Researcher: The target is riboflavin kinase from an unclassified Candidatus Bathyarchaeota, possibly one domain of it: MFHYFGEGTLPETLVIKGKVFSGSGEGAKYVKLPWVKKQIAAKCGFTPYPGTLNVRLVEKNFVLKDLAKKVKAVEISSKEGFCRGVCFRAIFKDSTECVIVLPEITGYPDNIVEIVAPVNLREKFGLKDGETVEVKIVLE

The starting binder is an antibody Fv: VH: EVQLVESGGGLVQPGGSLRLSCSASGFTFNYNDLHWVRQVPGKGLVWISFTDASGTDIAYADSVRGRFIISRDNAKNTLYLEMNNLRGEDTAVYYCAREEQALRDWGQGTLVTVSS VL: DIQLTQSPDSLAVSLGERATINCKSSQSLYSSWLSVHLLNWYQQRPGQPPRLLIHWASNRASGVPDRFSGSGFGTDFTLTITSLQAEDVAIYYCQQEKERKYTFGQGTKLEIK

Structure prediction before any mutation:
Amino acid sequence: MFHYFGEGTLPETLVIKGKVFSGSGEGAKYVKLPWVKKQIAAKCGFTPYPGTLNVRLVEKNFVLKDLAKKVKAVEISSKEGFCRGVCFRAIFKDSTECVIVLPEITGYPDNIVEIVAPVNLREKFGLKDGETVEVKIVLE
Amino acid sequence: EVQLVESGGGLVQPGGSLRLSCSASGFTFNYNDLHWVRQVPGKGLVWISFTDASGTDIAYADSVRGRFIISRDNAKNTLYLEMNNLRGEDTAVYYCAREEQALRDWGQGTLVTVSS
Amino acid sequence: DIQLTQSPDSLAVSLGERATINCKSSQSLYSSWLSVHLLNWYQQRPGQPPRLLIHWASNRASGVPDRFSGSGFGTDFTLTITSLQAEDVAIYYCQQEKERKYTFGQGTKLEIK
């Protein structure tokens, strides 16, 4: 397993850490939209659990929005009037394939990620608010 | 067609307990958030609680927190509300509702009366 | 908690006329995630459970007649009923889902004048 930032190159994976928290639930409502669910299934290869895991990052130098500008992310096309988004392929706690969903929102917080998986991650791993978790973003 | 059928209402003394059930059919039960909403006869709607599809993300109105317990059994397509330490102000019709872009589907309600 | 205040508390409108019901929120109901306002409208006819009319400020639910419409922005929302029918006699509620603790307005009773 390789985790390294080098001049002029991107690693195959990027490890980020953060603390689980309870959000407003708006991301979960987004993932439940039929066209979002269908696109995640078709483009990311799994049927999403109808919910998100909210994680507040502890890394101070990482900005997910900037990564989306530099690498090919999976696009979630808008249906008329709804927010567009992108997904980054990831692995949760070294075992579960998932995606990080980043909505195209001006001013979206730099330190929050919302994770979508084929299962409920809180249930699978017994997670509680405040618990530190690790997510590996696949950069290919 | 979506159907939600509440049961378990009745007369109970103050301080008592009661368990409501909501049997669901006509949709994929384990994909929807579910809610309890109550209405004192002749008064407005008051939201009480919800649970997400897995039963792990739960919220309560302040007036019932610590006394009411929402749960779901996805194998039985049933939502529950365990009501403890009941008070006179808990007298109401209790509705089960399915969230699908708003509270889209509602049961007929079940009456709970808290009286000595 | 987000508080919703409806106005008026009651109104009487002649058949065929327009009814307007307002809902004011203590906080903005706009969702950047969804690019909509998370405010819903329900109708409750006497002796019946509530029925969804409008979701997310302006989207009519299936089976709801075109004479019902919703609009609004930020904290101010309106339910409009044109060509009022006798069957529209009911109590109307707004409800927010911006927060995980949902809340309802106090209700507006609509009667025929």
């Amino acid at each position: 397993m390789f985790h390294y930032f080098g001049e002029g190159t991107l690693p195959e994976t990027l490890v980020i850490k953060g603390k689980v928290f309870s959000g407003s639930g708006e991301g979960a409502k987004y993932v439940k939209l039929p066209w979002v669910k269908k696109q995640i299934a078709a483009k990311c290869g799994f049927t999403p659990y109808p919910g998100t895991l909210n994680v507040r990052l502890v890394e101070k130098n990482f900005v997910l929005k900037d990564l989306a500008k530099k690498v090919k992310a999976v696009e979630i096309s808008s249906k008329e009037g709804f927010c567009r988004g992108v997904c980054f392929r990831a692995i949760f706690k070294d075992s579960t394939e998932c995606v990080i969903v980043l909505p195209e929102i001006t001013g979206y917080p730099d330190n929050i990620v919302e994770i979508v998986a084929p299962v409920n991650l809180r249930e699978k791993f017994g997670l509680k608010d405040g618990e530190t978790v690790e997510v590996k973003i696949v950069l290919e | 067609e979506v159907q939600l059928v509440e049961s378990g209402g009745g007369l109970v003394q103050p301080g008592g307990s009661l368990r409501l059930s909501c049997s669901a059919s006509g949709f994929t039960f384990n994909y929807n958030d579910l809610h309890w909403v109550r209405q004192v006869p002749g008064k407005g709607l008051v939201w009480i609680s919800f649970t997400d599809a897995s039963g792990t993300d739960i919220a309560y109105a302040d007036s019932v927190r610590g006394r009411f317990i929402i749960s779901r059994d996805n194998a039985k397509n049933t939502l529950y509300l365990e009501m403890n330490n009941l008070r006179g102000e808990d007298t109401a019709v209790y509705y089960c509702a399915r969230e699908e872009q708003a509270l889209r589907d509602w049961g007929q309600g079940t009456l709970v009366t808290v009286s000595s | 908690d987000i508080q919703l205040t409806q106005s008026p508390d009651s109104l009487a409108v002649s058949l065929g006329e327009r009814a307007t019901i307002n809902c004011k929120s203590s906080q903005s109901l706009y969702s950047s995630w969804l690019s909509v306002h998370l405010l819903n409208w329900y109708q409750q006819r006497p002796g019946q459970p509530p029925r969804l009319l409008i979701h997310w400020a302006s989207n009519r639910a299936s089976g709801v007649p075109d004479r019902f419409s919703g609009s609004g922005f930020g904290t101010d929302f309106t339910l409009t009923i044109t060509s009022l029918q006798a069957e529209d006699v009911a109590i109307y509620y707004c409800q927010q889902e911006k927060e995980r603790k949902y809340t309802f307005g106090q209700g507006t009773k609509l009667e025929i004048k």

How does it sit?

Modeller: Every structure and outcome here is a model's prediction, untested by experiment. H: and L: mark the binder's heavy and light chains, each numbered sequentially; unprefixed residues are the target's.

In CDR-L1, L:W33 lies among E26, G27, Y30, V101, P103, I105, Y108 and E114, with L:L34 alongside. On a target helix, K29 forms salt bridges with H:E99 and L:E97, and E26 with L:K98. CDR-H2 meets the Y49 loop, N120 and E123.

Researcher: L:S32 in CDR-L1 rests against I105. Should I expect L:S32G to leave binding intact, or change it?

Modeller: Change it, for the better, in the prediction. This variant becomes the reference, the best design so far and the base for further mutations. Glycine only grazes E26, C83 and I105, so the gain may come from backbone freedom or reduced crowding.

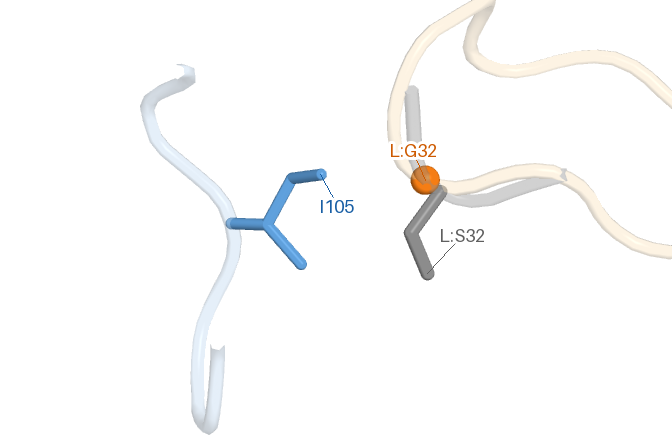
L:S32G beside I105, with the old side chain gray, the new one orange and target residues blue. Each close-up shows one of several predicted models, with close polar atoms joined by dashes; the text counts only contacts that most of the models share.

Researcher: In CDR-H2, H:A53 brushes Y49, H:T56 leans on E123 and H:D57 has no stable contact; L:V36 skims F82. Would you keep H:A53I+H:T56G+H:D57S+L:V36A or drop it?

Modeller: Keep it as the reference; predicted binding improves. Isoleucine covers Y49 and P50, the glycine and serine lightly touch N120 and R122, and alanine leaves F82. H:S54 switches a hydrogen bond from N120 to E123, and L:R100 gains a backbone bond to S24. Nonpolar contact with the Y49 and P50 rings may help, but no mutation is isolated.

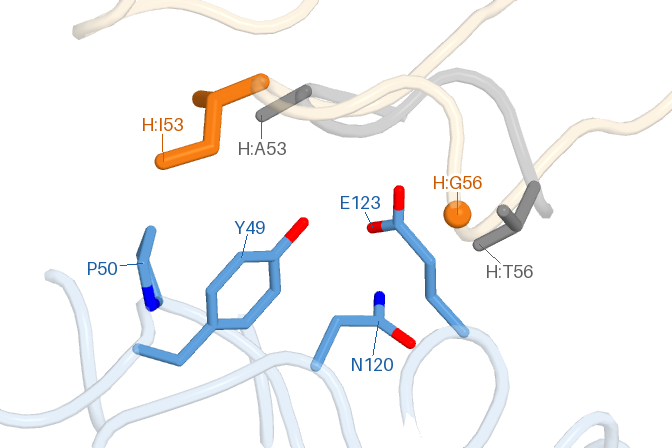
H:T56G and H:A53I with Y49, P50, N120 and E123.

Researcher: H:D52 hydrogen-bonds to Y49 and N120, and L:Y102 to K29. L:W33 fills its pocket, and L:L34 contacts K29, Y30 and the target's L33. Say whether H:D52E+L:W33Y+L:L34F+L:Y102S raises binding.

Modeller: It doesn't; it sharply lowers predicted binding. Glutamate pairs with K32, tyrosine bonds to E114 and phenylalanine reaches F82, but the tyrosine misses V101 and Y108, and serine loses K29. An underfilled pocket is one plausible cause.

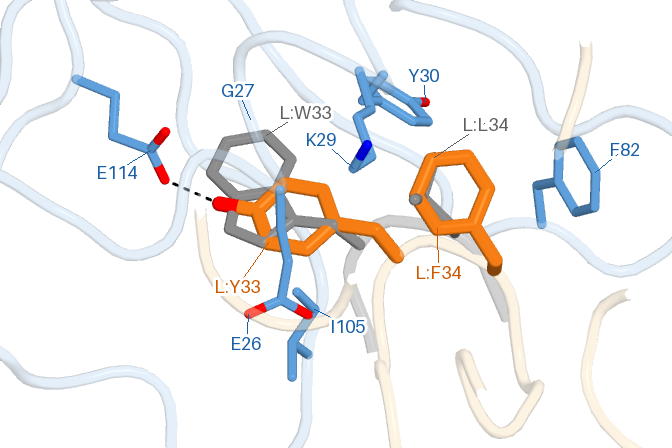
L:W33Y and L:L34F with E26, K29, Y30, F82, I105 and E114.

Researcher: The pocket around L:W33 includes acidic E26 and E114. Describe the change in predicted affinity from L:W33R alone.

Modeller: Predicted affinity falls steeply. Arginine forms a salt bridge with E114 but retains close packing only with Y30 and P103, and the H:E99 bridge to K29 disappears. A charge pair apparently cannot replace the broad indole ring.

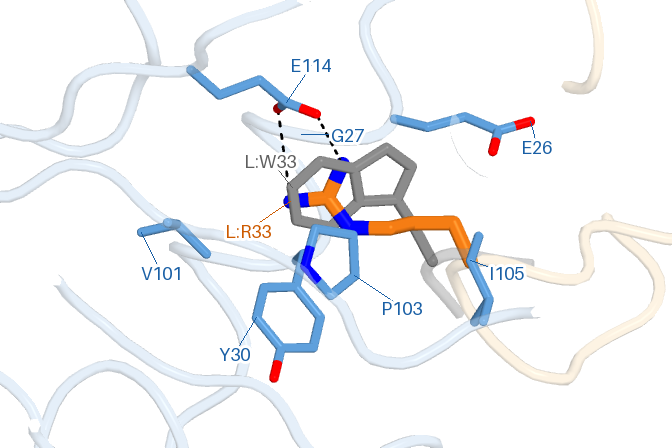
L:W33R amid E26, G27, Y30, V101, P103, I105 and E114.

Researcher: H:S57 and L:G32 touch the target lightly, L:S35 bonds to the G81 and C83 backbone, and L:K101 has no lasting contact. Should I expect H:S57D+L:G32A+L:S35N+L:K101R to change binding?

Modeller: Yes, for the worse, as modelled. Asparagine keeps G81 but loses the C83 bond, alanine meets I105, aspartate skims N120 and arginine stays free. Losing that bond or the glycine could be responsible.

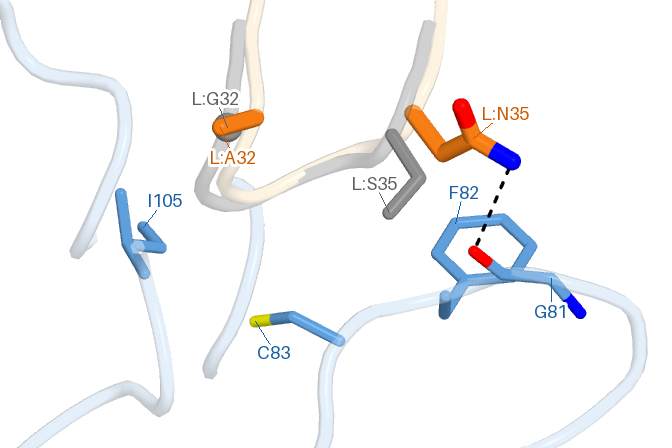
L:S35N and L:G32A with G81, F82, C83 and I105.

Researcher: L:Y30 in CDR-L1 just reaches E26. Would you keep the L:Y30R variant or drop it?

Modeller: Drop it; predicted binding suffers. Arginine also only grazes E26, forming no salt bridge. The contacts don't explain the decline.

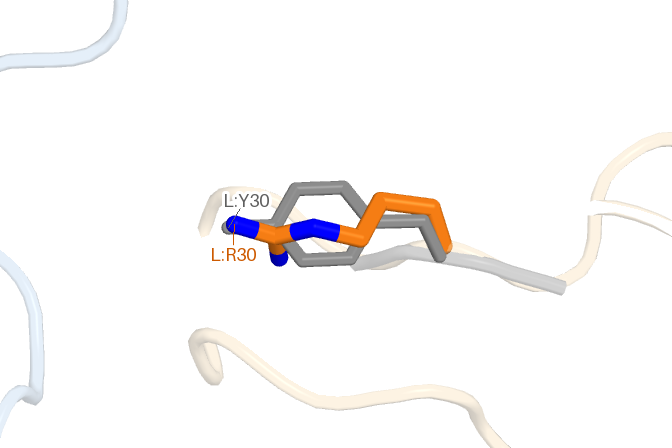
L:Y30R, with no target residue near enough to draw.

Researcher: H:I53 covers Y49 and P50, H:G56 skims N120, R122 and E123, L:W33 occupies its pocket and L:A36 is free. Say whether H:I53A+H:G56T+L:W33M+L:A36V raises binding.

Modeller: It doesn't; computed binding is much weaker. Methionine loses V101, I105 and E114, while the restored starting residues make only glancing contacts. The missing indole probably matters, though undoing earlier mutations may contribute.

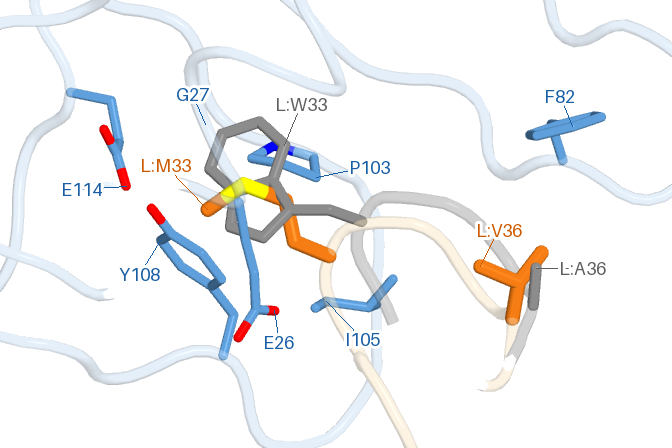
L:W33M and L:A36V with E26, G27, F82, P103, I105, Y108 and E114.

Researcher: H:F29 and H:Q101 lack stable contacts, L:G32 brushes I105, and L:R100 in CDR-L3 lies against S24, bonded backbone to backbone. How does predicted affinity change with H:F29D+H:Q101G+L:G32L+L:R100Y?

Modeller: It falls a long way. Aspartate pairs with K37 and the new glycine stays free, but tyrosine trades S24 for G25. Leucine contacts I105 while L:W33 loses it, which suggests crowding in CDR-L1 as one cost.

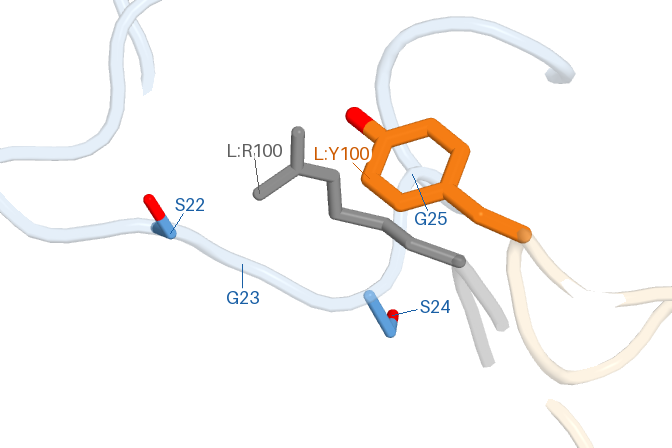
L:R100Y beside S22, G23, S24 and G25.

Researcher: H:I53 sits on Y49 and P50, H:S54 bonds to Y49 and E123, L:G32 grazes I105, and L:Y102 bonds to K29. Would H:I53V+H:S54D+L:G32A+L:Y102R leave binding intact, or change it?

Modeller: The predicted change is for the worse. Valine keeps isoleucine's partners and alanine meets I105. Aspartate bonds to Y49 and N120 but sits near E123, and arginine lies near K29, so like-charge repulsion may contribute.

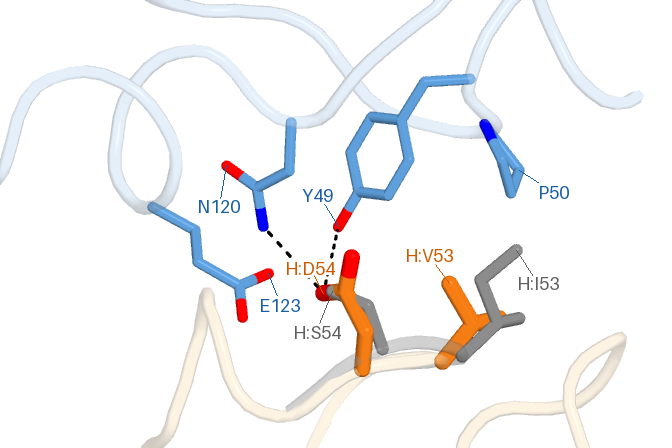
H:S54D and H:I53V with Y49, P50, N120 and E123.

Researcher: H:R104 in CDR-H3 makes no sustained target contact. Would you keep H:R104H or drop it?

Modeller: Either way; predicted binding hardly shifts, and the reference stays. Histidine doesn't engage the target either, which probably explains it.

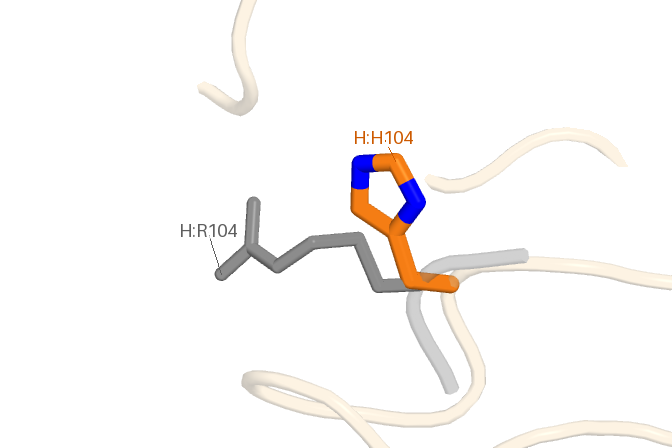
H:R104H, with no target residue within drawing range.

Researcher: H:D52, H:I53 and H:S54 all engage Y49, and respectively N120, P50 and E123; L:Y102 bonds to K29. Say whether H:D52P+H:I53G+H:S54G+L:Y102L raises binding.

Modeller: It does in the prediction, making this the reference. The H:G53 backbone now hydrogen-bonds to Y49 and N120, with H:G54 skimming nearby. In CDR-H1, H:N30 gains a backbone bond to Y49, and H:Y31 settles against Y49 and P50. Neither proline nor leucine holds a contact. Rigid proline and flexible glycines may reshape CDR-H2 to let its backbone approach, though their shares can't be separated.

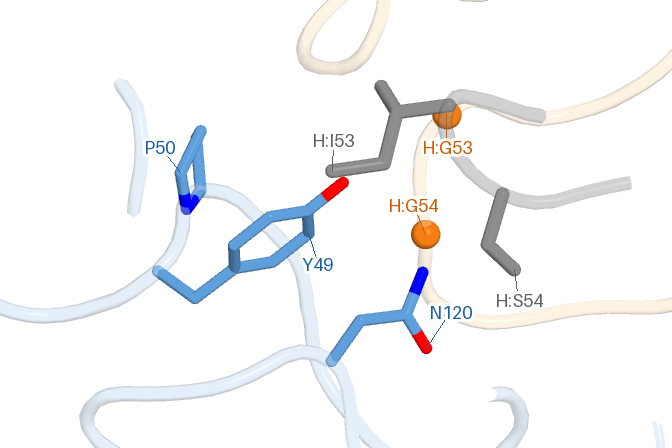
H:S54G and H:I53G near Y49, P50 and N120, with the old binder overlaid on the new pose.

Researcher: H:G55 grazes T52 and R122, L:S31 bonds to E26, L:L38 brushes E26, and L:E97 pairs with K29. Describe the change in predicted affinity from H:G55Y+L:S31H+L:L38T+L:E97D.

Modeller: Predicted affinity drops heavily. Tyrosine makes broad contact around Y49 and N120, but the pose shifts, and H:N30 and H:G53 lose their bonds to Y49. Histidine loses the E26 hydrogen bond, threonine is out of contact, and aspartate keeps the salt bridge without the packing. The added bulk may displace a better arrangement.

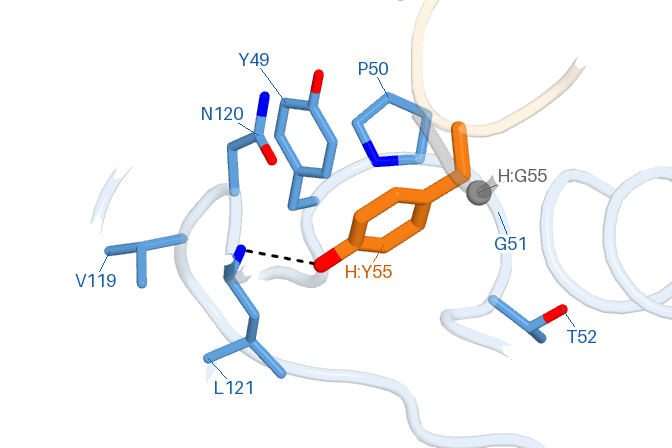
H:G55Y with Y49, P50, G51, T52, V119, N120 and L121.

Researcher: H:Y31 rests on Y49 and P50, L:G32 skims E26, L:W33 fills its pocket, and L:L34 meets K29 and Y30. Should I expect H:Y31Q+L:G32D+L:W33L+L:L34H to leave binding intact?

Modeller: No, expect it to become much worse. The binder can't be placed reliably, so its new contacts are unknown. Losing aromatic and nonpolar surface on both chains is a possible cause.

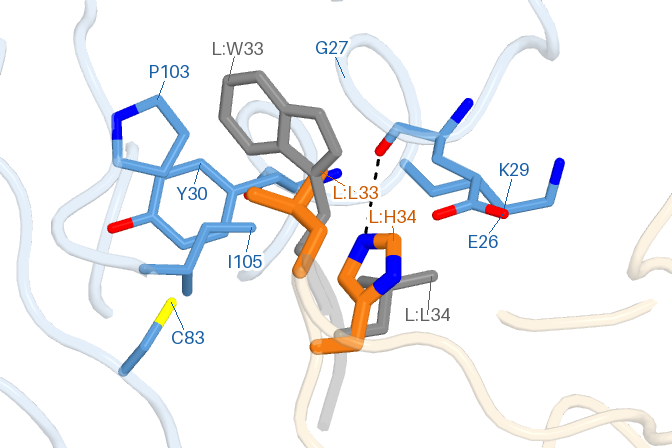
L:W33L and L:L34H with E26, G27, K29, Y30, C83, P103 and I105.

Researcher: L:G32 lightly touches E26, C83 and I105. Would you keep or drop L:G32L by itself?

Modeller: Drop it; modelled binding suffers. Leucine lies against I105, as serine and alanine do, yet none of those variants beats glycine. Room or backbone flexibility seems worth more than that contact.

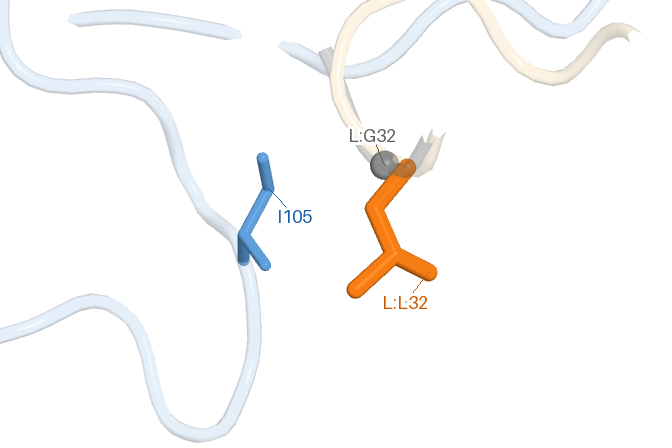
L:G32L beside I105.

Researcher: H:S57 now hydrogen-bonds to S22 and D129, H:E99 pairs with K29, L:L34 meets K29 and Y30, and L:K98 pairs with E26. Say whether H:S57R+H:E99F+L:L34Y+L:K98R raises binding.

Modeller: It doesn't; it greatly lowers predicted binding. The pose is too uncertain to read contacts from. Removing an acidic partner of K29 and the serine's hydroxyl could both hurt, but no single mutation can be blamed.

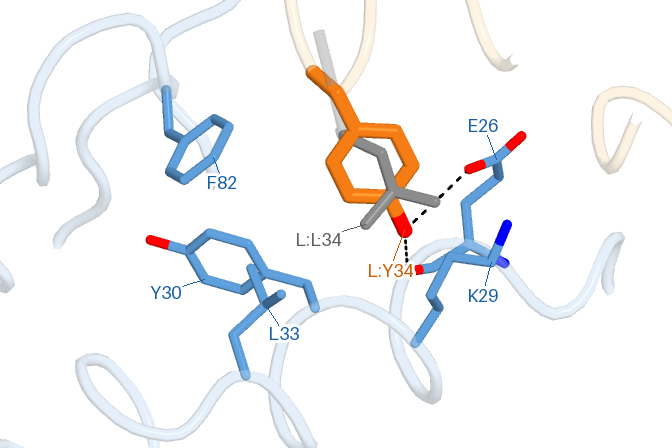
L:L34Y with target residues E26, K29, Y30, L33 and F82.

Researcher: Which design comes out best overall?

Modeller: The one carrying H:D52P+H:A53G+H:S54G+H:T56G+H:D57S+L:S32G+L:V36A+L:Y102L. It is predicted to bind far better than the start, with a confidently modelled interface: VH: EVQLVESGGGLVQPGGSLRLSCSASGFTFNYNDLHWVRQVPGKGLVWISFTPGGGGSIAYADSVRGRFIISRDNAKNTLYLEMNNLRGEDTAVYYCAREEQALRDWGQGTLVTVSS VL: DIQLTQSPDSLAVSLGERATINCKSSQSLYSGWLSAHLLNWYQQRPGQPPRLLIHWASNRASGVPDRFSGSGFGTDFTLTITSLQAEDVAIYYCQQEKERKLTFGQGTKLEIK

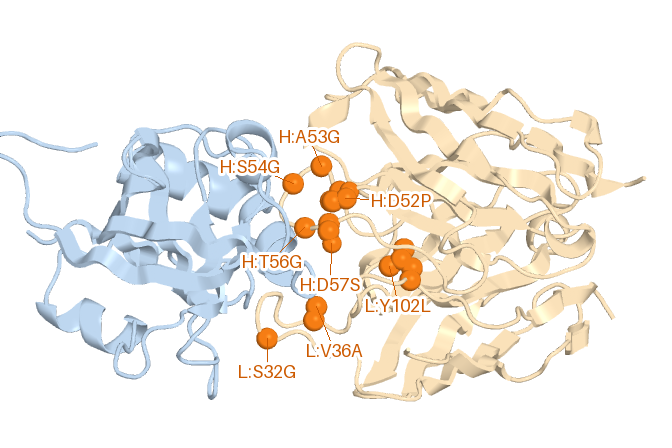
The final complex, with the target pale blue, the binder pale orange and side chains that differ from the start as orange spheres.

Researcher: What does this target want from a binder?

Modeller: The predictions favor tryptophan at L:33, spanning the pocket around Y30, V101, P103, I105 and Y108. Every variant replacing it fares far worse, although only arginine is tried alone. Around it, they favor glycine at L:32 and retain nonpolar L:L34 and the small hydrogen-bonding L:S31 and L:S35.

On the helix, the favored design matches charges: H:E99 and L:E97 for K29, and L:K98 for E26. L:R100 and H:S57 supply hydrogen bonds at S22, while aromatic L:W56 covers F82. Around Y49 and N120, the predictions favor a compact, glycine-rich CDR-H2 bonding through its backbone, with the H:Y31 ring alongside.

They disfavor shrinking L:W33 or adding a side chain at L:32. Less certainly, since the mutations come in groups, they disfavor bulk at H:55 and like charges beside K29 or E123. Extra contacts seem to offer little when they cost those already holding the pose.